Scientist: How does the starting antibody Fv sit on its target, a DUF2442 domain-containing protein from Pseudomonadota?

Target: MHKHNIRQAKYHDGYKIFLGFDDGLKGIVDLKNFIFNNSFSAFKRLQDKNQFKNFILENHTLAWGNDLDLAPEFLYDLLKKTIKN

Starting design: VH: DVQLQESGPSLVKPSQTLSLTCSVTGDSITSSSWSWIRKFPGNRLEYMGYVDYDGDTYYNPSLKSRISITRDTSKNQYYLDLNSVTTEDTATYYCANRSLDYWGQGTLVTVSA VL: DIVLTQSPATLSVTPGNSVSLSCRASQSVYKILHWYQQKSHESPRLLIKFANELESGIPSRFSGSGSGTDFTLSINSVETEDFGMYFCQQEEAEPDTFGGGTKLEIK

Predicted structure:
């Protein structure tokens, strides 16, 4: 079982982040639709761009403190979908 | 430490297929994605394409009808085939990882009648 | 394709002096631009990632700046080991593209 670790992340603009995974998959993900989806109230504070861009890499994924993070598999799948479109 | 080494012919005739091998040591080729890059006379660099850990490929659209990148996981090698070469394909060819932080030493391939 | 134009093509410098190398992109690459060094008979070596982030093991006399379309690589107090070719590279859009390079040579 391989795991999808993010080895680098760079804020791009808006709600976009450049991601590089340890297996070489890389590119820009757009998280706007996810962040503005009302199903996950814990993510509402990331609608503020200043909070969104203040991420860190923690446990090999994007995190914003206070146990707010995204599954690396979610980000990987989103990036693969972005590249194929 | 990951190390990459190109091998193959240094001279290829026009209209033939240019075939190169990259031997990877220090990591399994199934754990990453692997690239080919070339540098033309005059120092222009061109990203040619990659093969990923699943064996899927990306090819630069400028080369897509002529390029093939394959791998042999049992030998820990991946390969470049460039069909129908012309003198404009004369270049130093590099293998590298997808992130371009590990490079081979490069091999000069001259296309000449 | 995103075109990266590097200037000057050749830069002559006396060791100990400082220099700046330019890379201009044909459209915004935001901060998704990297710098490489290539010495004679060697492969390219990553120096700077994301415009201004120094790669591990690279001397602190190297620095980068810029975003969008205009980028600069600076070398403070050039040492003899720094002579060679310098390339910028963008990952903003596929295919990845490289600048034409700047040759740094001894004056």
């Amino acid at each position: 079982m391989h795991k999808h670790n993010i080895r680098q992340a760079k804020y791009h603009d808006g709600y976009k982040i450049f991601l590089g995974f340890d297996d070489g998959l890389k590119g820009i993900v757009d998280l706007k639709n996810f962040i503005f989806n009302n199903s996950f109230s814990a993510f509402k504070r990331l609608q503020d761009k200043n909070q969104f861009k203040n991420f860190i890499l923690e446990n090999h994924t994007l995190a914003w403190g206070n146990d707010l993070d995204l599954a690396p598999e979610f980000l990987y799948d989103l990036l693969k979908k972005t590249i194929k479109n | 430490d990951v190390q990459l080494q190109e091998s193959g012919p240094s001279l290829v005739k026009p209209s033939q297929t240019l075939s190169l091998t990259c031997s990877v040591t220090g990591d399994s080729i199934t754990s990453s994605s692997w690239s080919w890059i070339r540098k033309f006379p005059g120092n222009r660099l061109e990203y040619m394409g990659y093969v990923d850990y699943d064996g899927d490929t990306y090819y630069n659209p400028s080369l897509k009808s002529r390029i093939s990148i394959t791998r042999d996981t049992s030998k820990n090698q991946y390969y470049l085939d460039l069909n129908s070469v012309t003198t404009e394909d004369t270049a130093t060819y590099y293998c590298a990882n997808r992130s371009l932080d590990y490079w081979g030493q490069g091999t000069l391939v001259t296309v000449s009648a | 394709d995103i075109v990266l134009t590097q200037s000057p093509a050749t830069l002559s410098v006396t060791p100990g002096n400082s220099v700046s190398l330019s890379c201009r992109a044909s459209q915004s690459v935001y901060k998704i631009l990297h710098w490489y060094q290539q010495k004679s008979h060697e492969s390219p070596r990553l120096l700077i990632k994301f415009a201004n982030e120094l790669e591990s093991g690279i001397p602190s006399r190297f620095s980068g700046s810029g975003s969008g379309t205009d980028f600069t690589l600076s070398i403070n107090s050039v040492e003899t080991e720094d002579f060679g070719m310098y390339f910028c590279q963008q990952e903003e859009a596929e295919p990845d593209t490289f600048g034409g390079g700047t040759k740094l040579e001894i004056k």

Colleague: With each chain numbered sequentially, heavy-chain S33 and Y53 meet target D23, R98 lies against target G24 and K26, and S99 and D101 engage target R7. Light-chain I32, F50 and E91 surround target F18, while Y30 and E92 meet target H12. Light-chain E53 pairs with target K10, and light-chain E91 and D96 with target K26. All structures, and all judgments of whether a mutation helps or hurts binding, are computed rather than measured.

Scientist: Is there any binding benefit from heavy-chain R98->W?

Colleague: None, it's a predicted liability. This CDR-H3 arginine sits near a like charge, target K26, but also makes a backbone hydrogen bond to it. Tryptophan removes the charge and extends the packing to target G20 and F21, yet the hydrogen bond disappears.

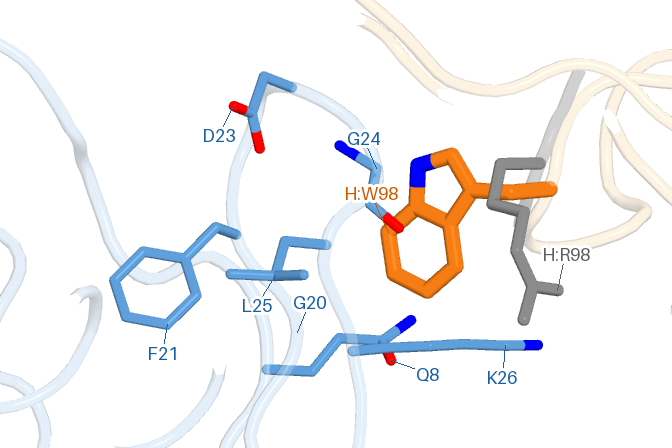
Heavy-chain R98->W near target G20, F21, G24 and K26, with the old side chain gray, the new one orange and target residues blue. In every panel, a dashed line is a polar contact in that particular model; only those that persist from model to model count as bonds in the text.

Scientist: Does heavy-chain R98->T improve binding?

Colleague: No, it makes predicted binding worse. Threonine keeps the backbone bond and packing with target K26 but no longer reaches target G24. Removing the like charge is apparently not enough, so arginine stays.

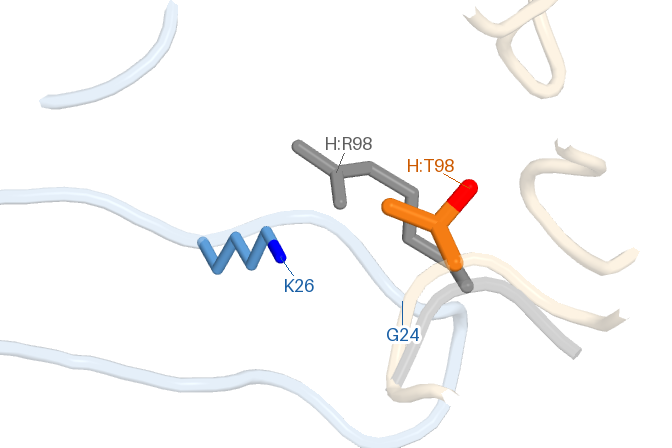
Heavy-chain R98->T beside target G24 and K26.

Scientist: How does heavy-chain Y53->K alter the interaction?

Colleague: The modelled interaction is enhanced. This CDR-H2 position gives up its hydrogen bond to target Y76 but still rests on target D23, where a positive charge plausibly suits the carboxylate. Heavy-chain S32 also gains a hydrogen bond to that aspartate's backbone, and heavy-chain D52 a salt bridge to target K80. This variant becomes the working design.

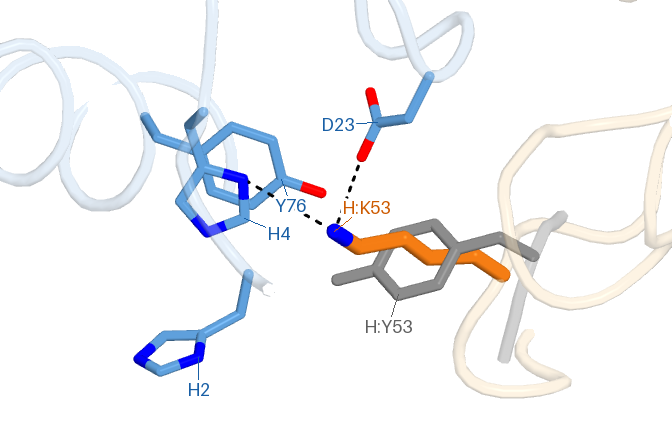
Heavy-chain Y53->K with target H2, H4, D23 and Y76.

Scientist: Does light-chain F50->Y bind better or worse than the working design?

Colleague: Far worse, by prediction. The CDR-L2 ring still lies against target Q8, K10 and F18, and its new hydroxyl bonds to Q8. However, salt bridges from heavy-chain D56 and D101 to target K84 and R7 vanish, as does light-chain K31's contact with target K10. Accommodating the hydroxyl may shift the whole fit.

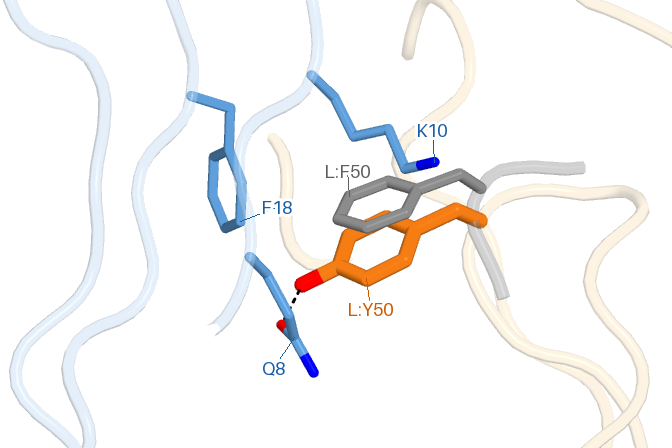
Light-chain F50->Y with target Q8, K10 and F18.

Scientist: Any benefit from heavy-chain R98->E?

Colleague: None, it's a large predicted liability. An acid beside target K26 looks attractive, but no salt bridge forms. Glutamate keeps arginine's packing and backbone bond, while heavy-chain S32 loses its bond to target D23. These contacts hardly explain so large a drop.

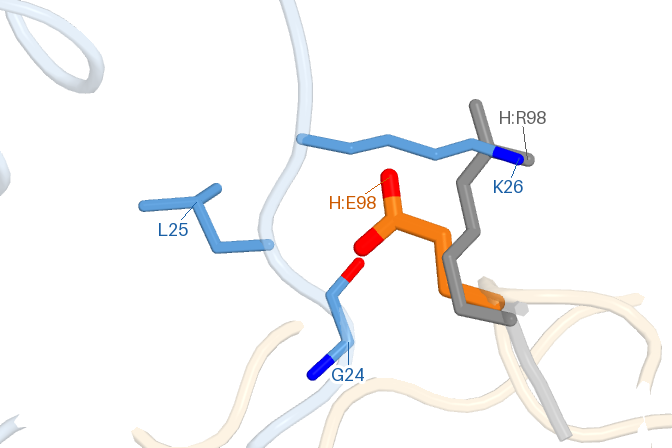
Heavy-chain R98->E beside target G24, L25 and K26.

Scientist: Does light-chain Y30->L improve binding?

Colleague: No, predicted binding is much worse. The CDR-L1 tyrosine lies against target H12 and D13, and its flat ring may matter there. The leucine variant cannot be placed reliably on the target, so its contacts are unknown.

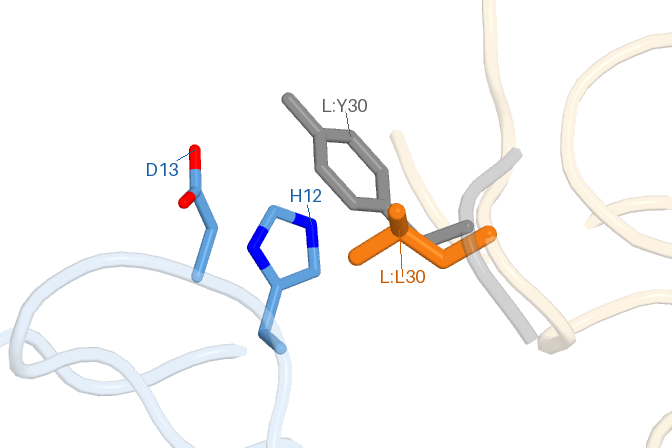
Light-chain Y30->L with target H12 and D13.

Scientist: What does light-chain E91->S do to the interaction?

Colleague: It greatly diminishes it in the model. This CDR-L3 glutamate both presses against target F18 and forms a salt bridge with target K26. Short, neutral serine only grazes them, and new contacts elsewhere apparently cannot compensate.

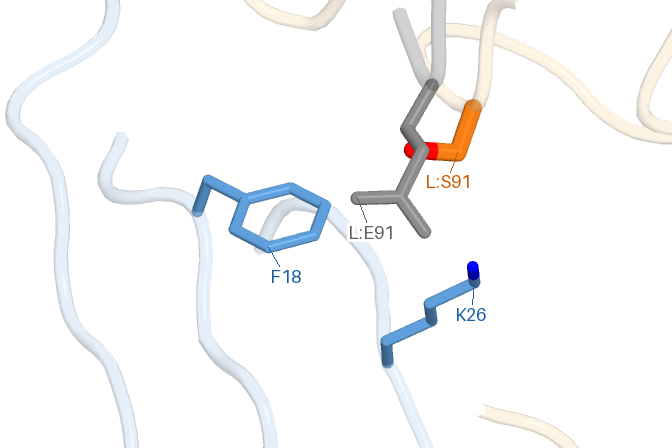
Light-chain E91->S with target F18 and K26.

Scientist: Is binding better or worse with heavy-chain S31->L?

Colleague: Neither, predicted binding is about equal. Serine and leucine alike only brush target D23 from this CDR-H1 position, so the added hydrophobic bulk finds little to cover. Serine stays.

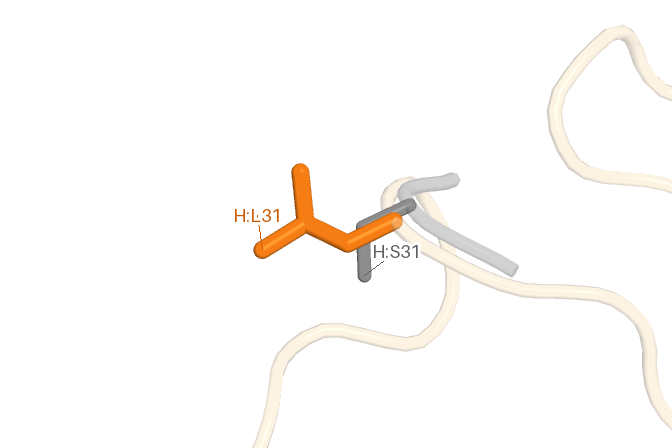
Heavy-chain S31->L, with no target residue close enough to draw.

Scientist: Does heavy-chain R98->D bring any benefit?

Colleague: None, the predicted loss is large. Aspartate leaves target K26, bonds to the backbone of target G24 and forms a salt bridge with target R7. Meanwhile heavy-chain D101 loses its own bridge to that arginine, so the new pair seems merely to displace an existing one.

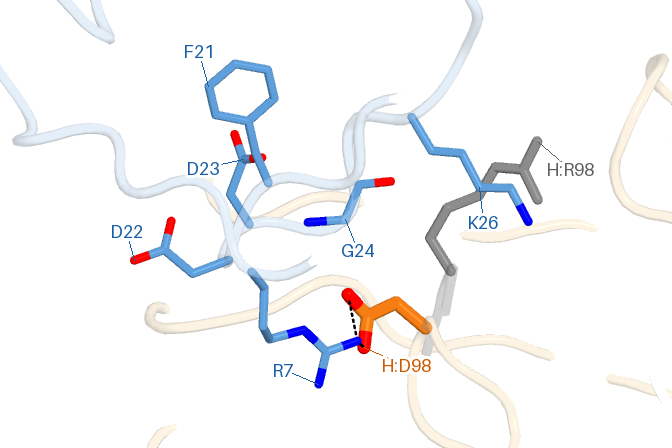
Heavy-chain R98->D near target R7, G24 and K26.

Scientist: Does light-chain I32->L improve binding?

Colleague: No, it's expected to weaken it. In the working design, this CDR-L1 isoleucine touches target K10 and F18. Leucine keeps F18 but trades K10 for target I28, and light-chain K31 also loses touch with K10. The two side chains are the same size, so branching probably matters.

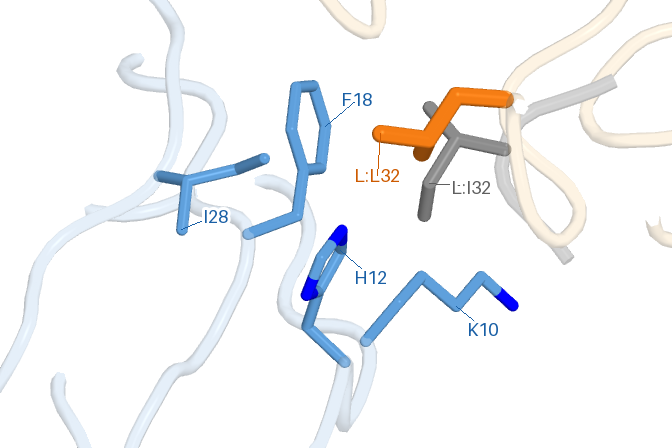
Light-chain I32->L among target K10, H12, F18 and I28.

Scientist: How does heavy-chain S99->N change the interaction?

Colleague: It's predicted to strengthen it. By now this CDR-H3 serine only skims target R7 and G24. The longer asparagine settles against R7, which seems to outweigh a lost salt bridge between light-chain D96 and target K26. It joins heavy-chain K53 in the working design.

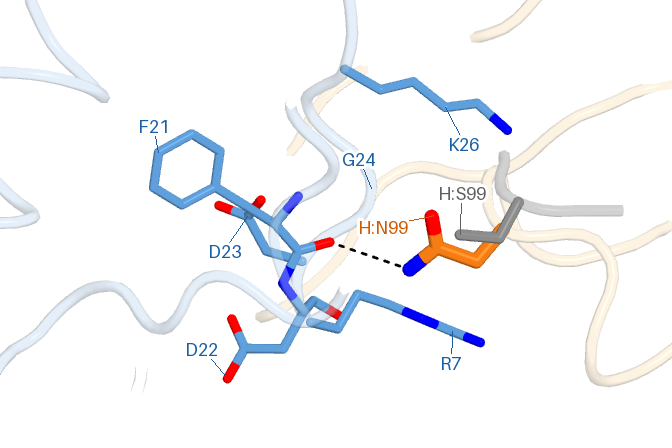
Heavy-chain S99->N near target R7, F21, D22 and G24.

Scientist: Does heavy-chain S32->P leave binding better or worse?

Colleague: Worse, in the prediction. Proline touches target D23 but cannot donate serine's hydrogen bond to its backbone. Heavy-chain K53 also loses the bonds it now makes to target H4 and D23, and heavy-chain N99 comes off target R7. The rigid ring may distort CDR-H1 and disturb its neighbors.

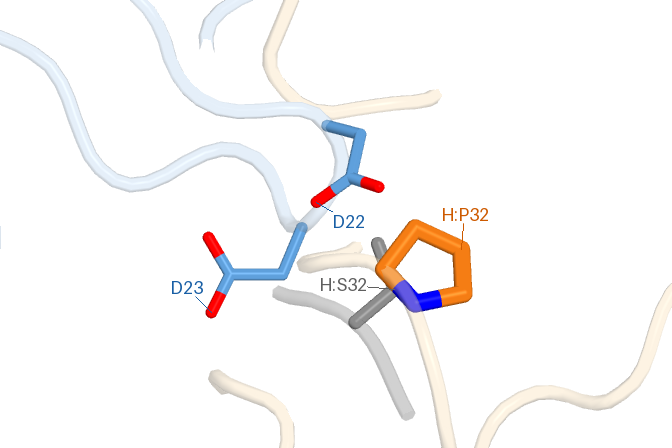
Heavy-chain S32->P beside target D22 and D23.

Scientist: Any gain from heavy-chain S31->R?

Colleague: No predicted benefit, and no harm. Arginine comes just within reach of target H2 and D23 without forming a salt bridge. Heavy-chain K53 loses its hydrogen bond to target H4 at no evident cost. The mutation isn't kept.

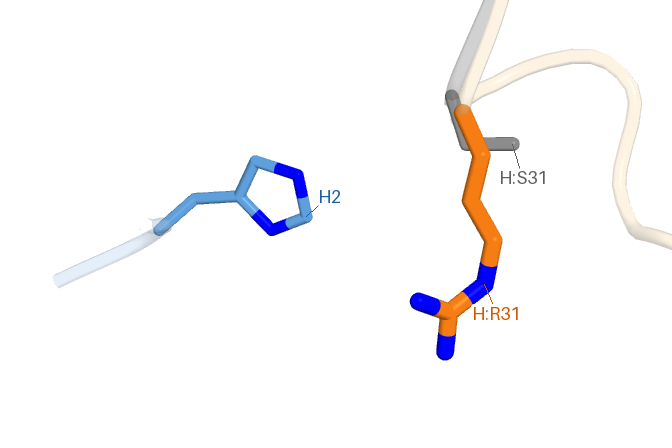
Heavy-chain S31->R with target H2.

Scientist: Does heavy-chain S33->D improve binding?

Colleague: No, computed binding is worse. The backbone-to-backbone bond with target D23 survives, but serine's second hydrogen bond goes, and two acids now sit close together. That repulsion probably outweighs new packing on target G24 and the restored bridge from light-chain D96 to target K26. Heavy-chain R98 also swaps its bond to target K26 for one to G24.

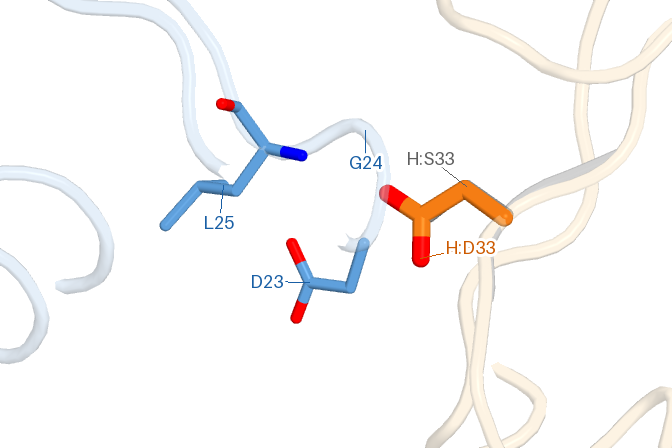
Heavy-chain S33->D beside target D23, G24 and L25.

Scientist: How does heavy-chain S33->Y affect the interaction?

Colleague: The predicted interaction is enhanced. Tyrosine also keeps only the backbone-to-backbone bond, but it is uncharged and spreads across target D23, G24 and L25. That broad contact likely repays the loss of both serine's second bond and heavy-chain S32's bond to target D23. The working design takes this mutation.

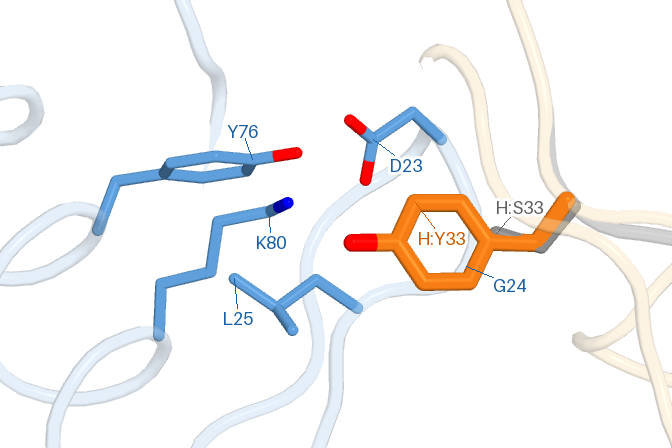
Heavy-chain S33->Y with target D23, G24, L25, Y76 and K80.

Scientist: Is heavy-chain D56->Y better or worse than the working design?

Colleague: Worse, as modelled. Neither side chain at this CDR-H2 position holds a consistent contact with the target here, so the contacts don't explain the result.

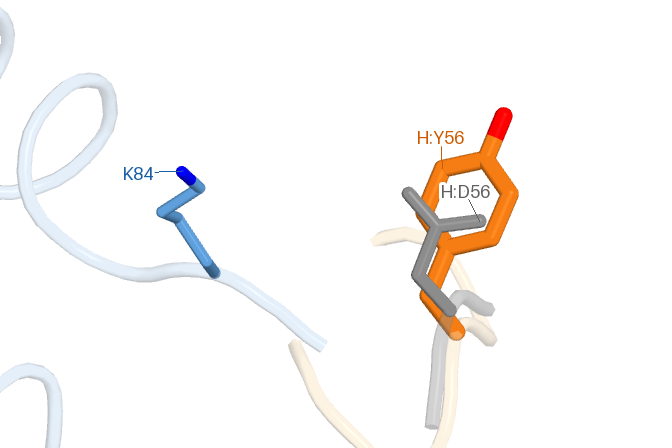
Heavy-chain D56->Y with target K84.

Scientist: Any binding benefit from heavy-chain S32->T?

Colleague: Neither benefit nor harm is predicted. Serine now makes only glancing contact with target D23. Threonine, with its extra methyl, sits more closely against it, apparently to little effect, so serine stays.

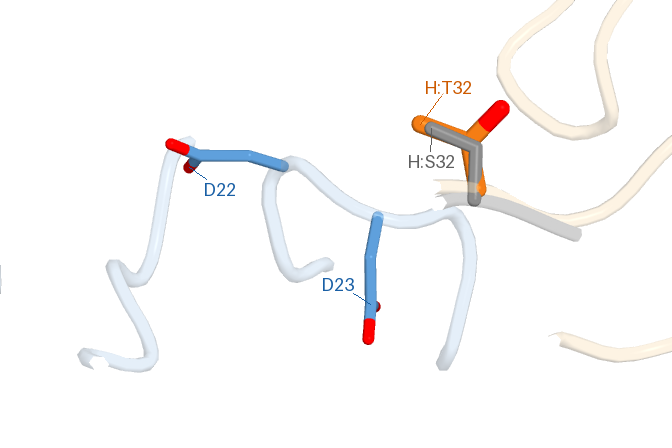
Heavy-chain S32->T beside target D22 and D23.

Scientist: Which design comes out best overall?

Colleague: The one carrying heavy-chain Y53->K + S99->N + S33->Y, with the light chain unchanged. Its predicted binding is far better than the starting design's, and its interface is modelled with confidence.

Final design: VH: DVQLQESGPSLVKPSQTLSLTCSVTGDSITSSYWSWIRKFPGNRLEYMGYVDKDGDTYYNPSLKSRISITRDTSKNQYYLDLNSVTTEDTATYYCANRNLDYWGQGTLVTVSA VL: DIVLTQSPATLSVTPGNSVSLSCRASQSVYKILHWYQQKSHESPRLLIKFANELESGIPSRFSGSGSGTDFTLSINSVETEDFGMYFCQQEEAEPDTFGGGTKLEIK

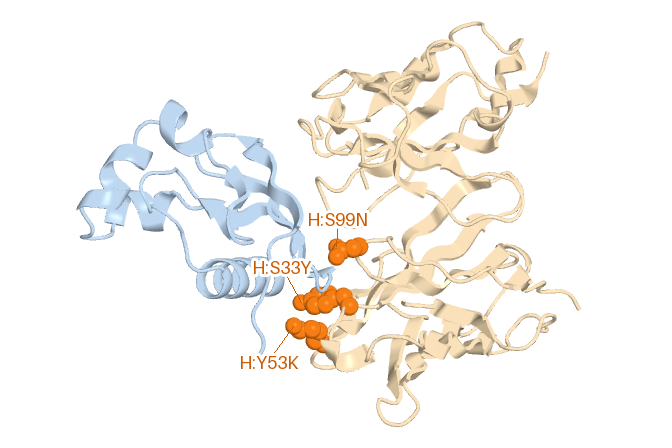
The final complex, with the target pale blue, the binder pale orange and the side chains of heavy-chain S33->Y + Y53->K + S99->N as orange spheres.

Scientist: What does this target want from a binder?

Colleague: Around target D23, the predictions favor an uncharged ring at heavy-chain 33 that covers the stretch through target L25, and lysine at heavy-chain 53, which forms a salt bridge with the aspartate in the final model. Heavy-chain 99 suits an amide, which there rests on target R7 and bonds to the backbone of target F21 and D22. Arginine at heavy-chain 98 beats every replacement tried, despite the nearby target K26.

Along target K10, H12 and F18, they favor the existing shapes of light-chain Y30, I32 and F50. Acids meet the target's positive charges: light-chain E91 at K26 is costly to replace with serine, while light-chain E53 at K10 and heavy-chain D101 at R7 and D54 at K80 are untested by mutation.

They disfavor acids at heavy-chain 33 and 98, proline at heavy-chain 32, tyrosine at heavy-chain 56, and even the conservative swaps tried around target F18. Larger side chains at heavy-chain 31, on the fringe of the interface, bring no predicted gain.